Client: The target is a CBS domain-containing protein from an unclassified Paenibacillus.

Target sequence: MTGYTSASSSFVPQVSTSQSCYEALQLFRSYPEAPCAVVCNSLAEPVGLVMRDRFFLQLSSSFLGYYQTDITKLMNTRFLSTVASSTDTDFNLGSISSLKNKAIDRHPELRSDCIVITNEQGQFAGIIDVAVLENGLTYS

Starting binder: MEEAFRIIRKLLRFLRKIGIEGLSEAEYKEFKRLIKRNRFKLSPEEIFNILMNQVVANFETPEEAEKFEKKVKKYLSQ

Predicted complex (target, then binder):
């Protein structure tokens, strides 16, 4: 399983916990508009988030270093997640306000990170790009 | 920043010359955005690494990527 169609309209690649930073880079080449990749275990449960921009910046100091590094060594394990019900693929207004407040309360370095969506079984189901969320709410 | 983009253009010309696909239009747009957003934090070497990491990601092995990197650095030193 190589990815999931995002509720925010971008395809977001899925990375397994056994894959390397090199393999994650190859996935980002295949999906150049993806804002992030989600690291999942064998049960399709998200265990980490890799933001594209931060990842490229992390690798910029060394060309050789990333060949020896599993993606799990660079992923963010403190990502914000939320559950999408089977009957509601978008959040109602109250849910959006609550989620925005949680996103703002994150550590400053993580404040613009994508939010991971799971189904009721805890499996990866999509992401919310916070930049899109903030822009939509600003005009609303 | 102008020297970094001069090196990048020279690299992209070299890639075309040897038949290696560089960045797609979408990828180059995102690359420029990332560099501009971080222009005060990135050295020319870091900018080169960001570009090269993407260019070589399609090679089958890291060893091919390292061999290619050496060729590029030799070309750019001319």
């Amino acid at each position: 399983m190589t990815g999931y169609t995002s509720a925010s309209s971008s395809f977001v690649p899925q990375v397994s916990t056994s894959q390397s930073c090199y393999e994650a880079l190859q996935l980002f080449r295949s999906y150049p508009e993806a804002p992030c990749a989600v690291v999942c275990n064998s049960l399709a449960e998200p265990v980490g988030l890799v933001m594209r921009d931060r990842f490229f910046l992390q690798l910029s100091s060394s060309f050789l270093g990333y060949y020896q590094t599993d993606i799990t060594k660079l992923m963010n394990t403190r990502f914000l997640s939320t559950v999408a019900s089977s009957t509601d693929t978008d959040f109602n207004l109250g849910s959006i306000s609550s989620l925005k407040n949680k996103a703002i309360d994150r550590h400053p370095e993580l404040r613009s990170d994508c939010i991971v969506i799971t189904n009721e079984q805890g499996q990866f189901a999509g992401i919310i790009d916070v930049a899109v969320l903030e822009n939509g709410l600003t005009y609303s | 920043m102008e020297e970094a983009f001069r090196i990048i253009r020279k690299l992209l010309r070299f890639l075309r010359k040897i038949g290696i696909e560089g960045l797609s239009e979408a990828e180059y747009k995102e690359f420029k955005r990332l560099i501009k957003r971080n222009r005060f934090k990135l050295s020319p070497e870091e900018i080169f690494n960001i570009l090269m990491n993407q260019v070589v990601a399609n090679f089958e092995t890291p060893e091919e990527a390292e061999k290619f990197e050496k060729k590029v650095k030799k070309y750019l030193s001319q």

Consultant: All structures and binding outcomes here are computational predictions, and none has been measured.

Client: What does N53Q do in the binder's third helix?

Consultant: It is predicted to bind much worse. N53 hydrogen bonds to the backbone of target L59. Glutamine keeps that bond and adds contact with target L25 and L59, so the contacts alone don't explain the loss.

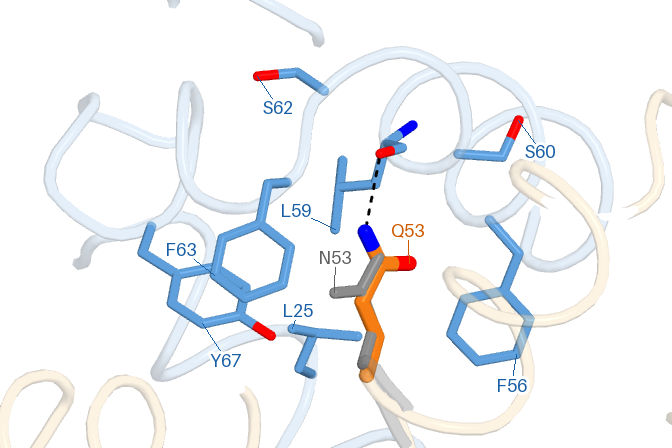
N53Q beside target L25, L59 and F63, with the old side chain gray, the new one orange and target residues blue. Each close-up shows one of several predicted models, with close polar atoms joined by dashes; the discussion ignores those that don't recur across predictions.

Client: And E46L, earlier in that helix?

Consultant: The swap is expected to reduce affinity sharply. Binder E46 rests against target S60, and with leucine no reliable complex emerges. A purely hydrophobic side chain may suit this polar spot poorly.

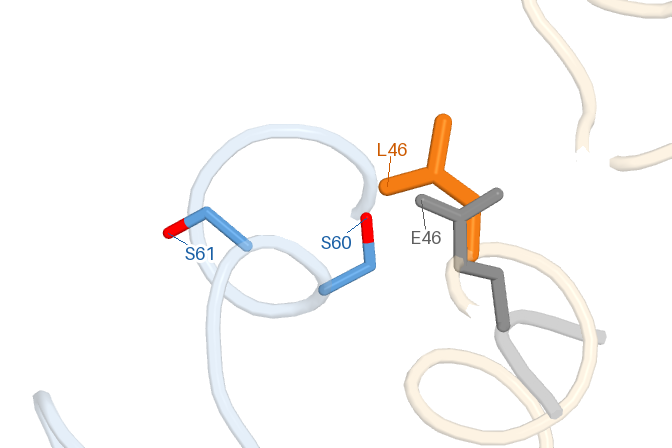
E46L with target S60 and S61.

Client: How about L23R with R33G?

Consultant: That variant is far inferior by the score, and its placement is uncertain. Binder L23, in a loop, grazes target R29, while R33 in the second helix forms a salt bridge with target D53. Arginine could repel R29, and glycine gives up the bridge, so either may be responsible.

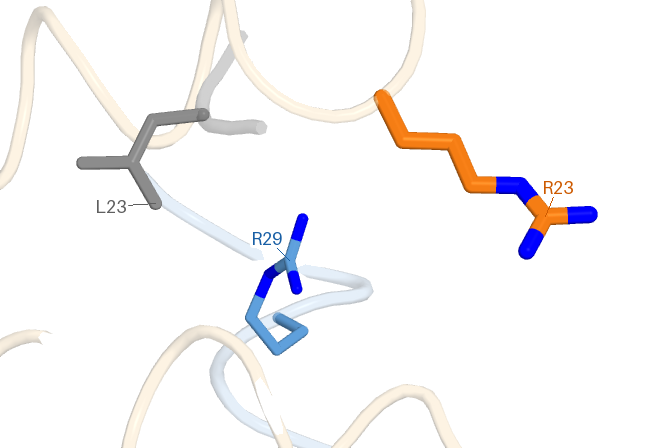
L23R near target R29, with the variant laid onto the parent's pose.

Client: What about L34Y and P62G?

Consultant: Predicted binding is much worse, with no dependable docking. In the parent, L34 of the second helix nestles against target D53, F56 and L57, and P62 of the fourth meets target Y67. Tyrosine may crowd the first patch, and glycine may loosen the fourth helix.

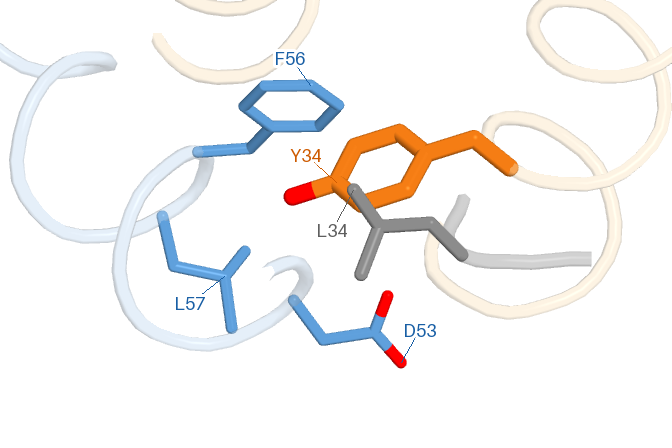
L34Y against target D53, F56 and L57, superimposed on the parent's pose.

Client: Suppose we make N53D and P62E.

Consultant: The pair is expected to reduce affinity. The binder's aspartate trades the bond to target L59's backbone for one to Y67, and touches L25, L59, F63 and Y67. Binder E62 stays against Y67 and bonds to target Q68, while binder V56 also reaches Y67. Placing a charge among hydrophobic residues may cost more than these contacts return, though the proline is lost too.

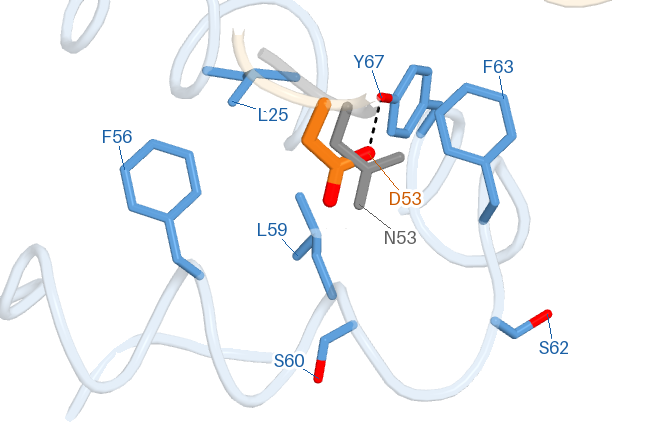
N53D among target L25, L59, F63 and Y67.

Client: And N53D paired with L42E?

Consultant: By the score it is far inferior, and the binder finds no convincing position. The parent's loop residue L42 leans on target L57, a hydrophobic partner ill suited to glutamate. Aspartate also lacks the side-chain hydrogen-bond donor that N53 offers target L59. Both could contribute.

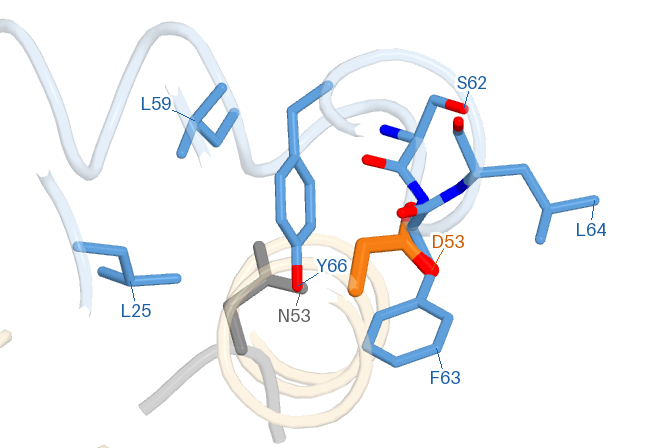
N53D near target L25, L59 and F63, overlaid on the parent's pose.

Client: What happens with A57T, at the end of the third helix?

Consultant: Expected affinity is essentially unchanged, so the parent stays. Binder A57 sits against target L25, Q26 and R29, with a backbone hydrogen bond to Q26. Threonine touches those and Y22, and bonds to R29 instead. There seems to be room for a small polar group.

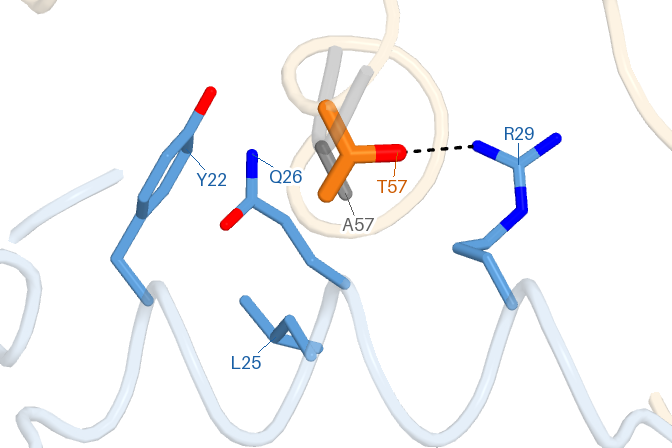
A57T with target Y22, L25, Q26 and R29.

Client: What of I50Y plus Q54D, both in that helix?

Consultant: Together they are predicted to bind far worse. Binder I50 lies against target S60, while Q54 touches target F56 and makes a backbone hydrogen bond with R29. In the variant the binder shifts: tyrosine meets target D53, F56 and L57, and the aspartate only brushes F56. Binder G22 and E27 lose contacts around target R29 and P32, which the new ones apparently cannot replace.

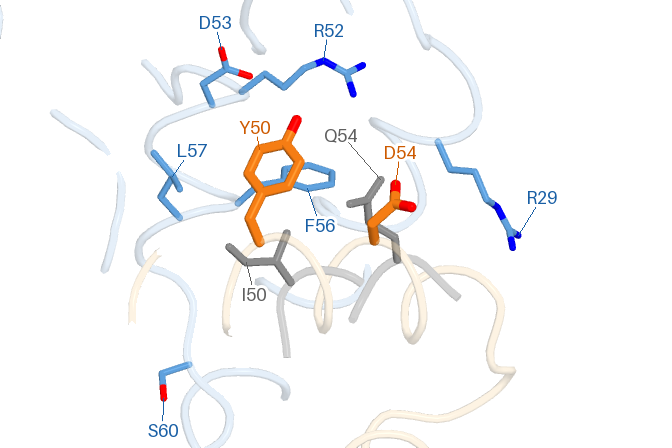
I50Y and Q54D with target R29, D53, F56, L57 and S60.

Client: How does A57G fare?

Consultant: It is inferior by the score. Without the methyl group, the binder only skims target L25, Q26 and R29. Binder V56 also loses its backbone bond to target Y22, and L34 its contact with target F56. A side chain here probably helps seat the helix.

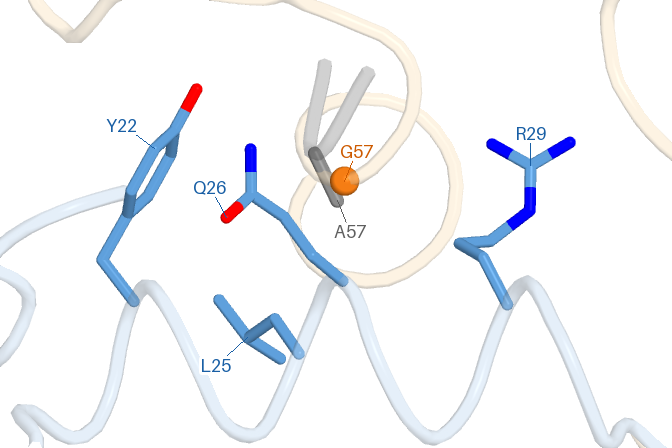
A57G beside target Y22, L25, Q26 and R29.

Client: What if R37E accompanies N53H?

Consultant: A large drop in affinity is expected. Binder R37, in the second helix, forms a salt bridge with target D53, whereas glutamate carries a like charge and holds no lasting contact. Histidine trades the bond to target L59 for bonds to the G65 and Y66 backbones, touching L25, L59, L64 and Y67. Other contacts appear, but binder E27 and L34 lose some of theirs, and neither swap can be singled out.

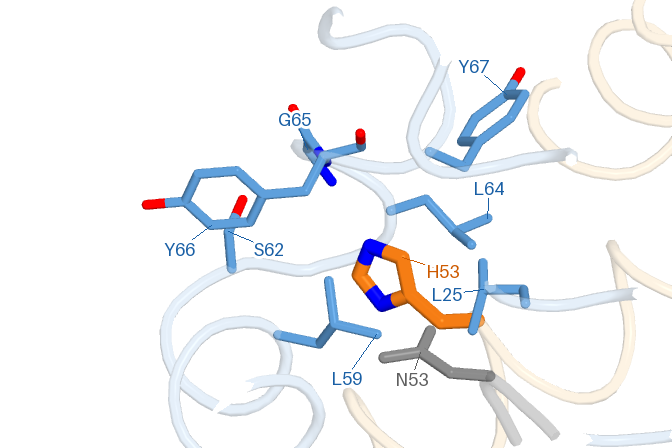
N53H with target L59, L64, G65, Y66 and Y67.

Client: And L34V with A57Y?

Consultant: This variant is predicted to bind much worse, without a trustworthy pose. Valine may fall short of target F56 and L57, which leucine reaches. Tyrosine may overfill alanine's place against target L25, Q26 and R29.

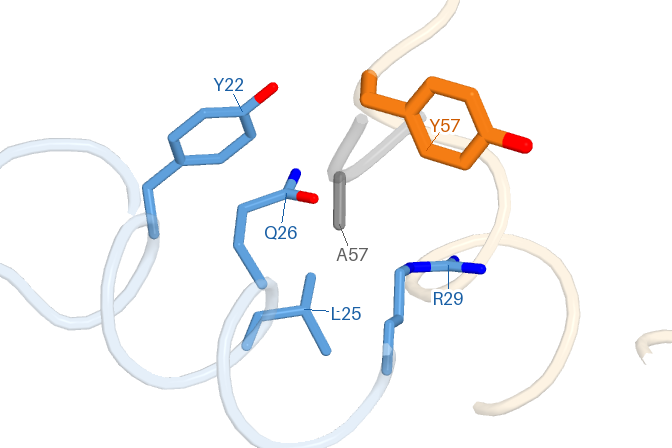
A57Y with target Y22, L25, Q26 and R29.

Client: What does A26E do in the second helix?

Consultant: It is about level with the parent by the score and is not kept. Binder A26 rests on target P32, while glutamate makes only glancing contact with P32 and E33. This peripheral position seems tolerant.

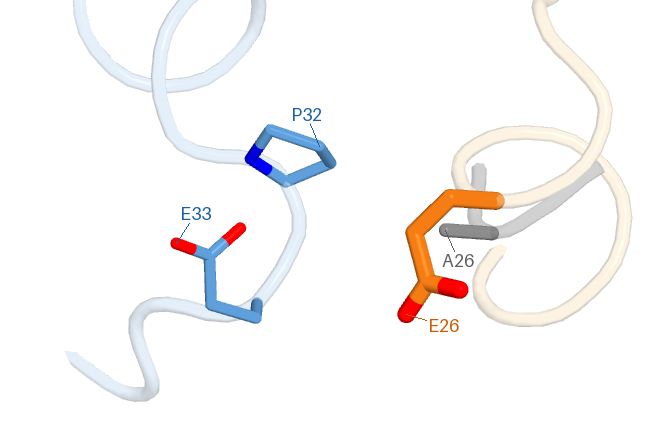
A26E near target P32 and E33.

Client: How about N38D and F59L?

Consultant: They are expected to reduce affinity greatly, and the complex is poorly defined. Binder N38, in the second helix, touches target L57, where a charge may be unwelcome. Binder F59, in a loop, makes backbone bonds with target Y22 and Q26. Leucine could make those too, but the ring may help shape the loop.

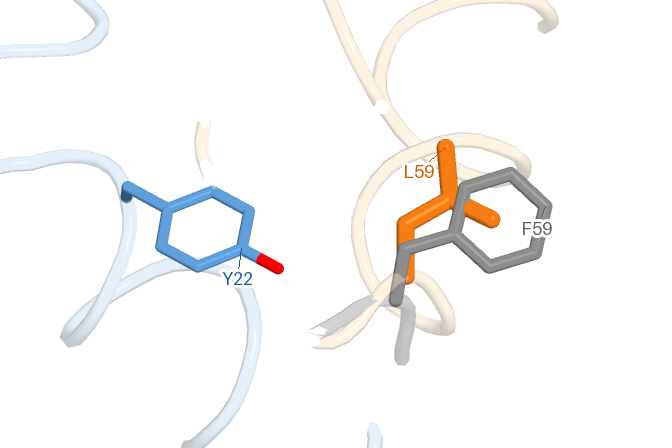
F59L beside target Y22.

Client: What about E46Q?

Consultant: It is predicted to bind better and becomes the parent. Glutamine rests against target S60 just as glutamate does, so that contact doesn't explain the gain. Given the leucine result, I infer that this position prefers a side chain that is uncharged but still polar.

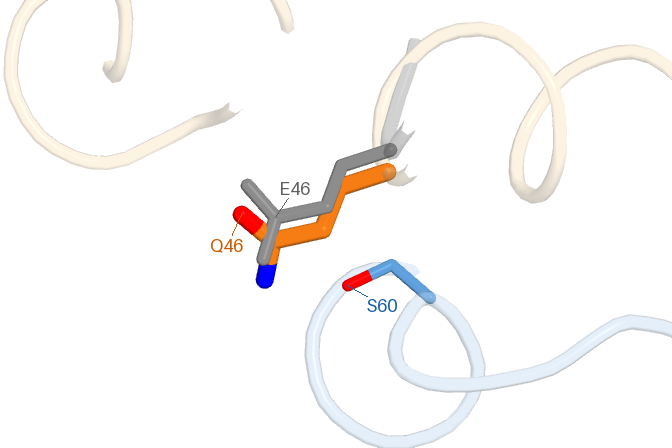
E46Q against target S60.

Client: And L34I with P62A on that parent?

Consultant: The pair is far inferior by the score, with no credible docking. Isoleucine branches closer to the backbone than leucine and may fit target D53, F56 and L57 less well. Alanine also removes the proline ring beside target Y67, so the cause is unresolved.

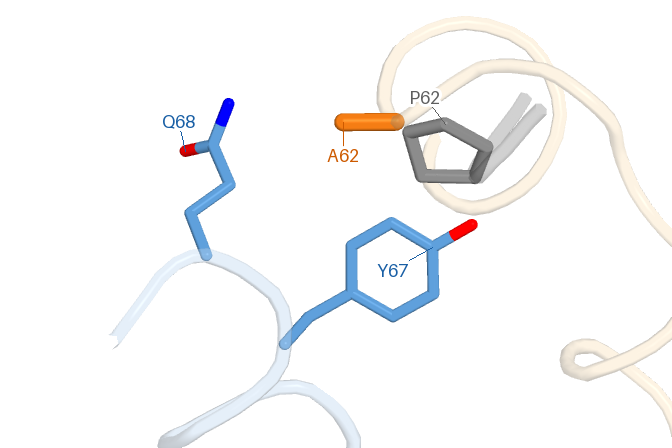
P62A with target Y67 and Q68.

Client: What comes of A26E together with A57S?

Consultant: This combination is expected to enhance affinity, and both swaps carry forward. Serine touches target Y22 and L25 and keeps the backbone bond to Q26, though alanine's contact with R29 and bond to Y22 go. Binder E26 rests on target P32, despite the like charge of E33 nearby. Binder E30 gains contact with target R52, while binder I50 leaves target F56. A26E alone made little difference on the earlier parent, which hints at serine, but no variant isolates it.

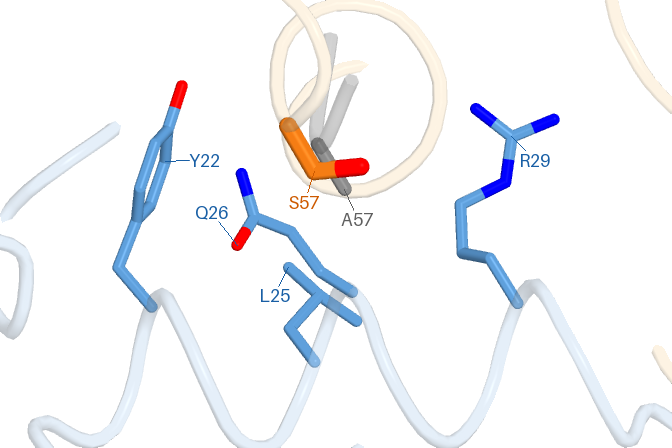
A57S with target Y22, L25, Q26 and R29.

Client: How does N53Q do in this background?

Consultant: Again, it is predicted to bind far worse. N53 now hydrogen bonds to the backbones of target L59, S62 and L64. Glutamine reaches L59, S62 and F63 instead, and despite gains elsewhere, binder E26 and E27 lose target P32 and E30 loses target R52. The extra methylene may push the binder out of register.

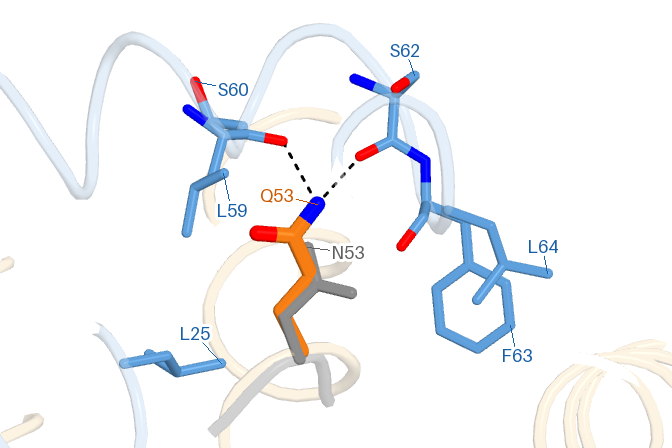
N53Q with target L59, S62, F63 and L64.

Client: And P62A by itself?

Consultant: It is expected to reduce affinity substantially. Alanine still touches target Y67, and binder S57 and F59 even gain backbone bonds to target Y22. The contacts don't account for the loss, but proline's rigidity may organize the start of the fourth helix.

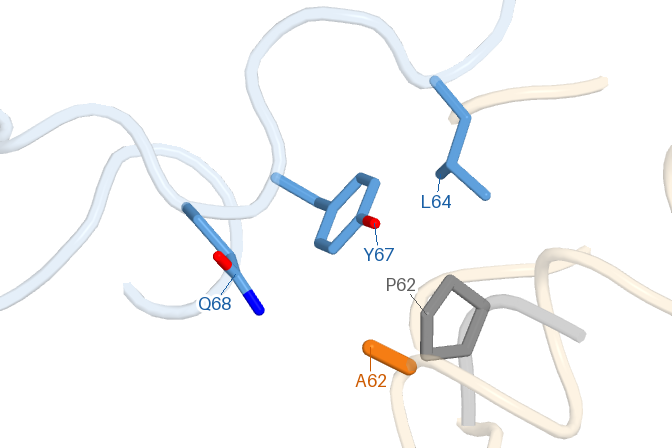
P62A beside target L64, Y67 and Q68.

Client: What about L42F with Q46E?

Consultant: That variant is far inferior by the score, and its binding mode is unresolved. Phenylalanine may be too bulky where leucine meets target L57. Glutamate restores the charge beside target S60 that fared less well earlier, so both swaps are suspect.

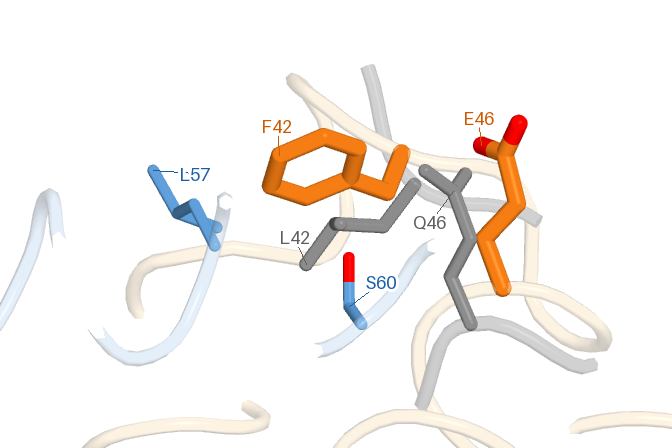
L42F and Q46E near target L57 and S60, laid onto the parent's pose.

Client: Which design is best overall?

Consultant: The one carrying A26E, E46Q and A57S. It is predicted to bind far better than the start, with a confidently modelled interface.

Final binder: MEEAFRIIRKLLRFLRKIGIEGLSEEEYKEFKRLIKRNRFKLSPEQIFNILMNQVVSNFETPEEAEKFEKKVKKYLSQ

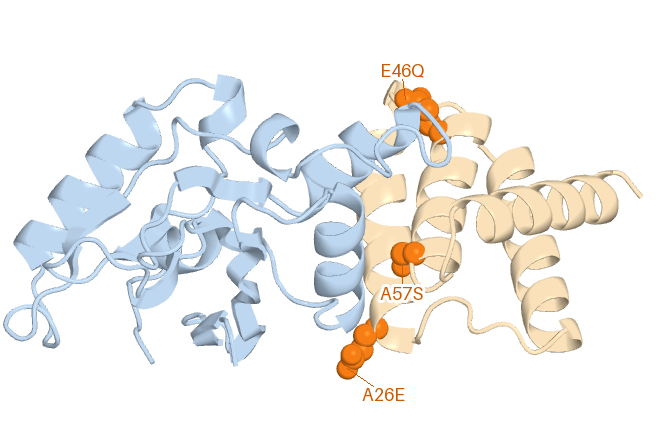
The whole final complex, with the target pale blue, the binder pale orange and the side chains that differ from the start as orange spheres.

Client: So what does this target want from a binder?

Consultant: The predictions most clearly favor asparagine at binder position 53 for the target backbone from L59 to L64, neutral polar glutamine at 46 against target S60, and proline at 62 beside target Y67. Position 57 suits a small side chain near target Y22, L25 and Q26, with serine in the best design.

The modelled interface also relies on charge pairing: binder E27 with target R29, E30 with target R52, and R33 and R37 with target D53. Binder L34 and L42 cover the target's hydrophobic F56 and L57 patch, I50 and Q54 lie on target S60 and F56, and M52 and V56 meet target F63. Where these positions are changed, it is only in paired swaps, so their individual needs are less certain.

The predictions argue against glutamine at 53, leucine at 46, glycine at 57 and alanine at 62. More tentatively, they disfavor bulky aromatics at the snug positions, acids beside target L57 and losing the arginines that face target D53.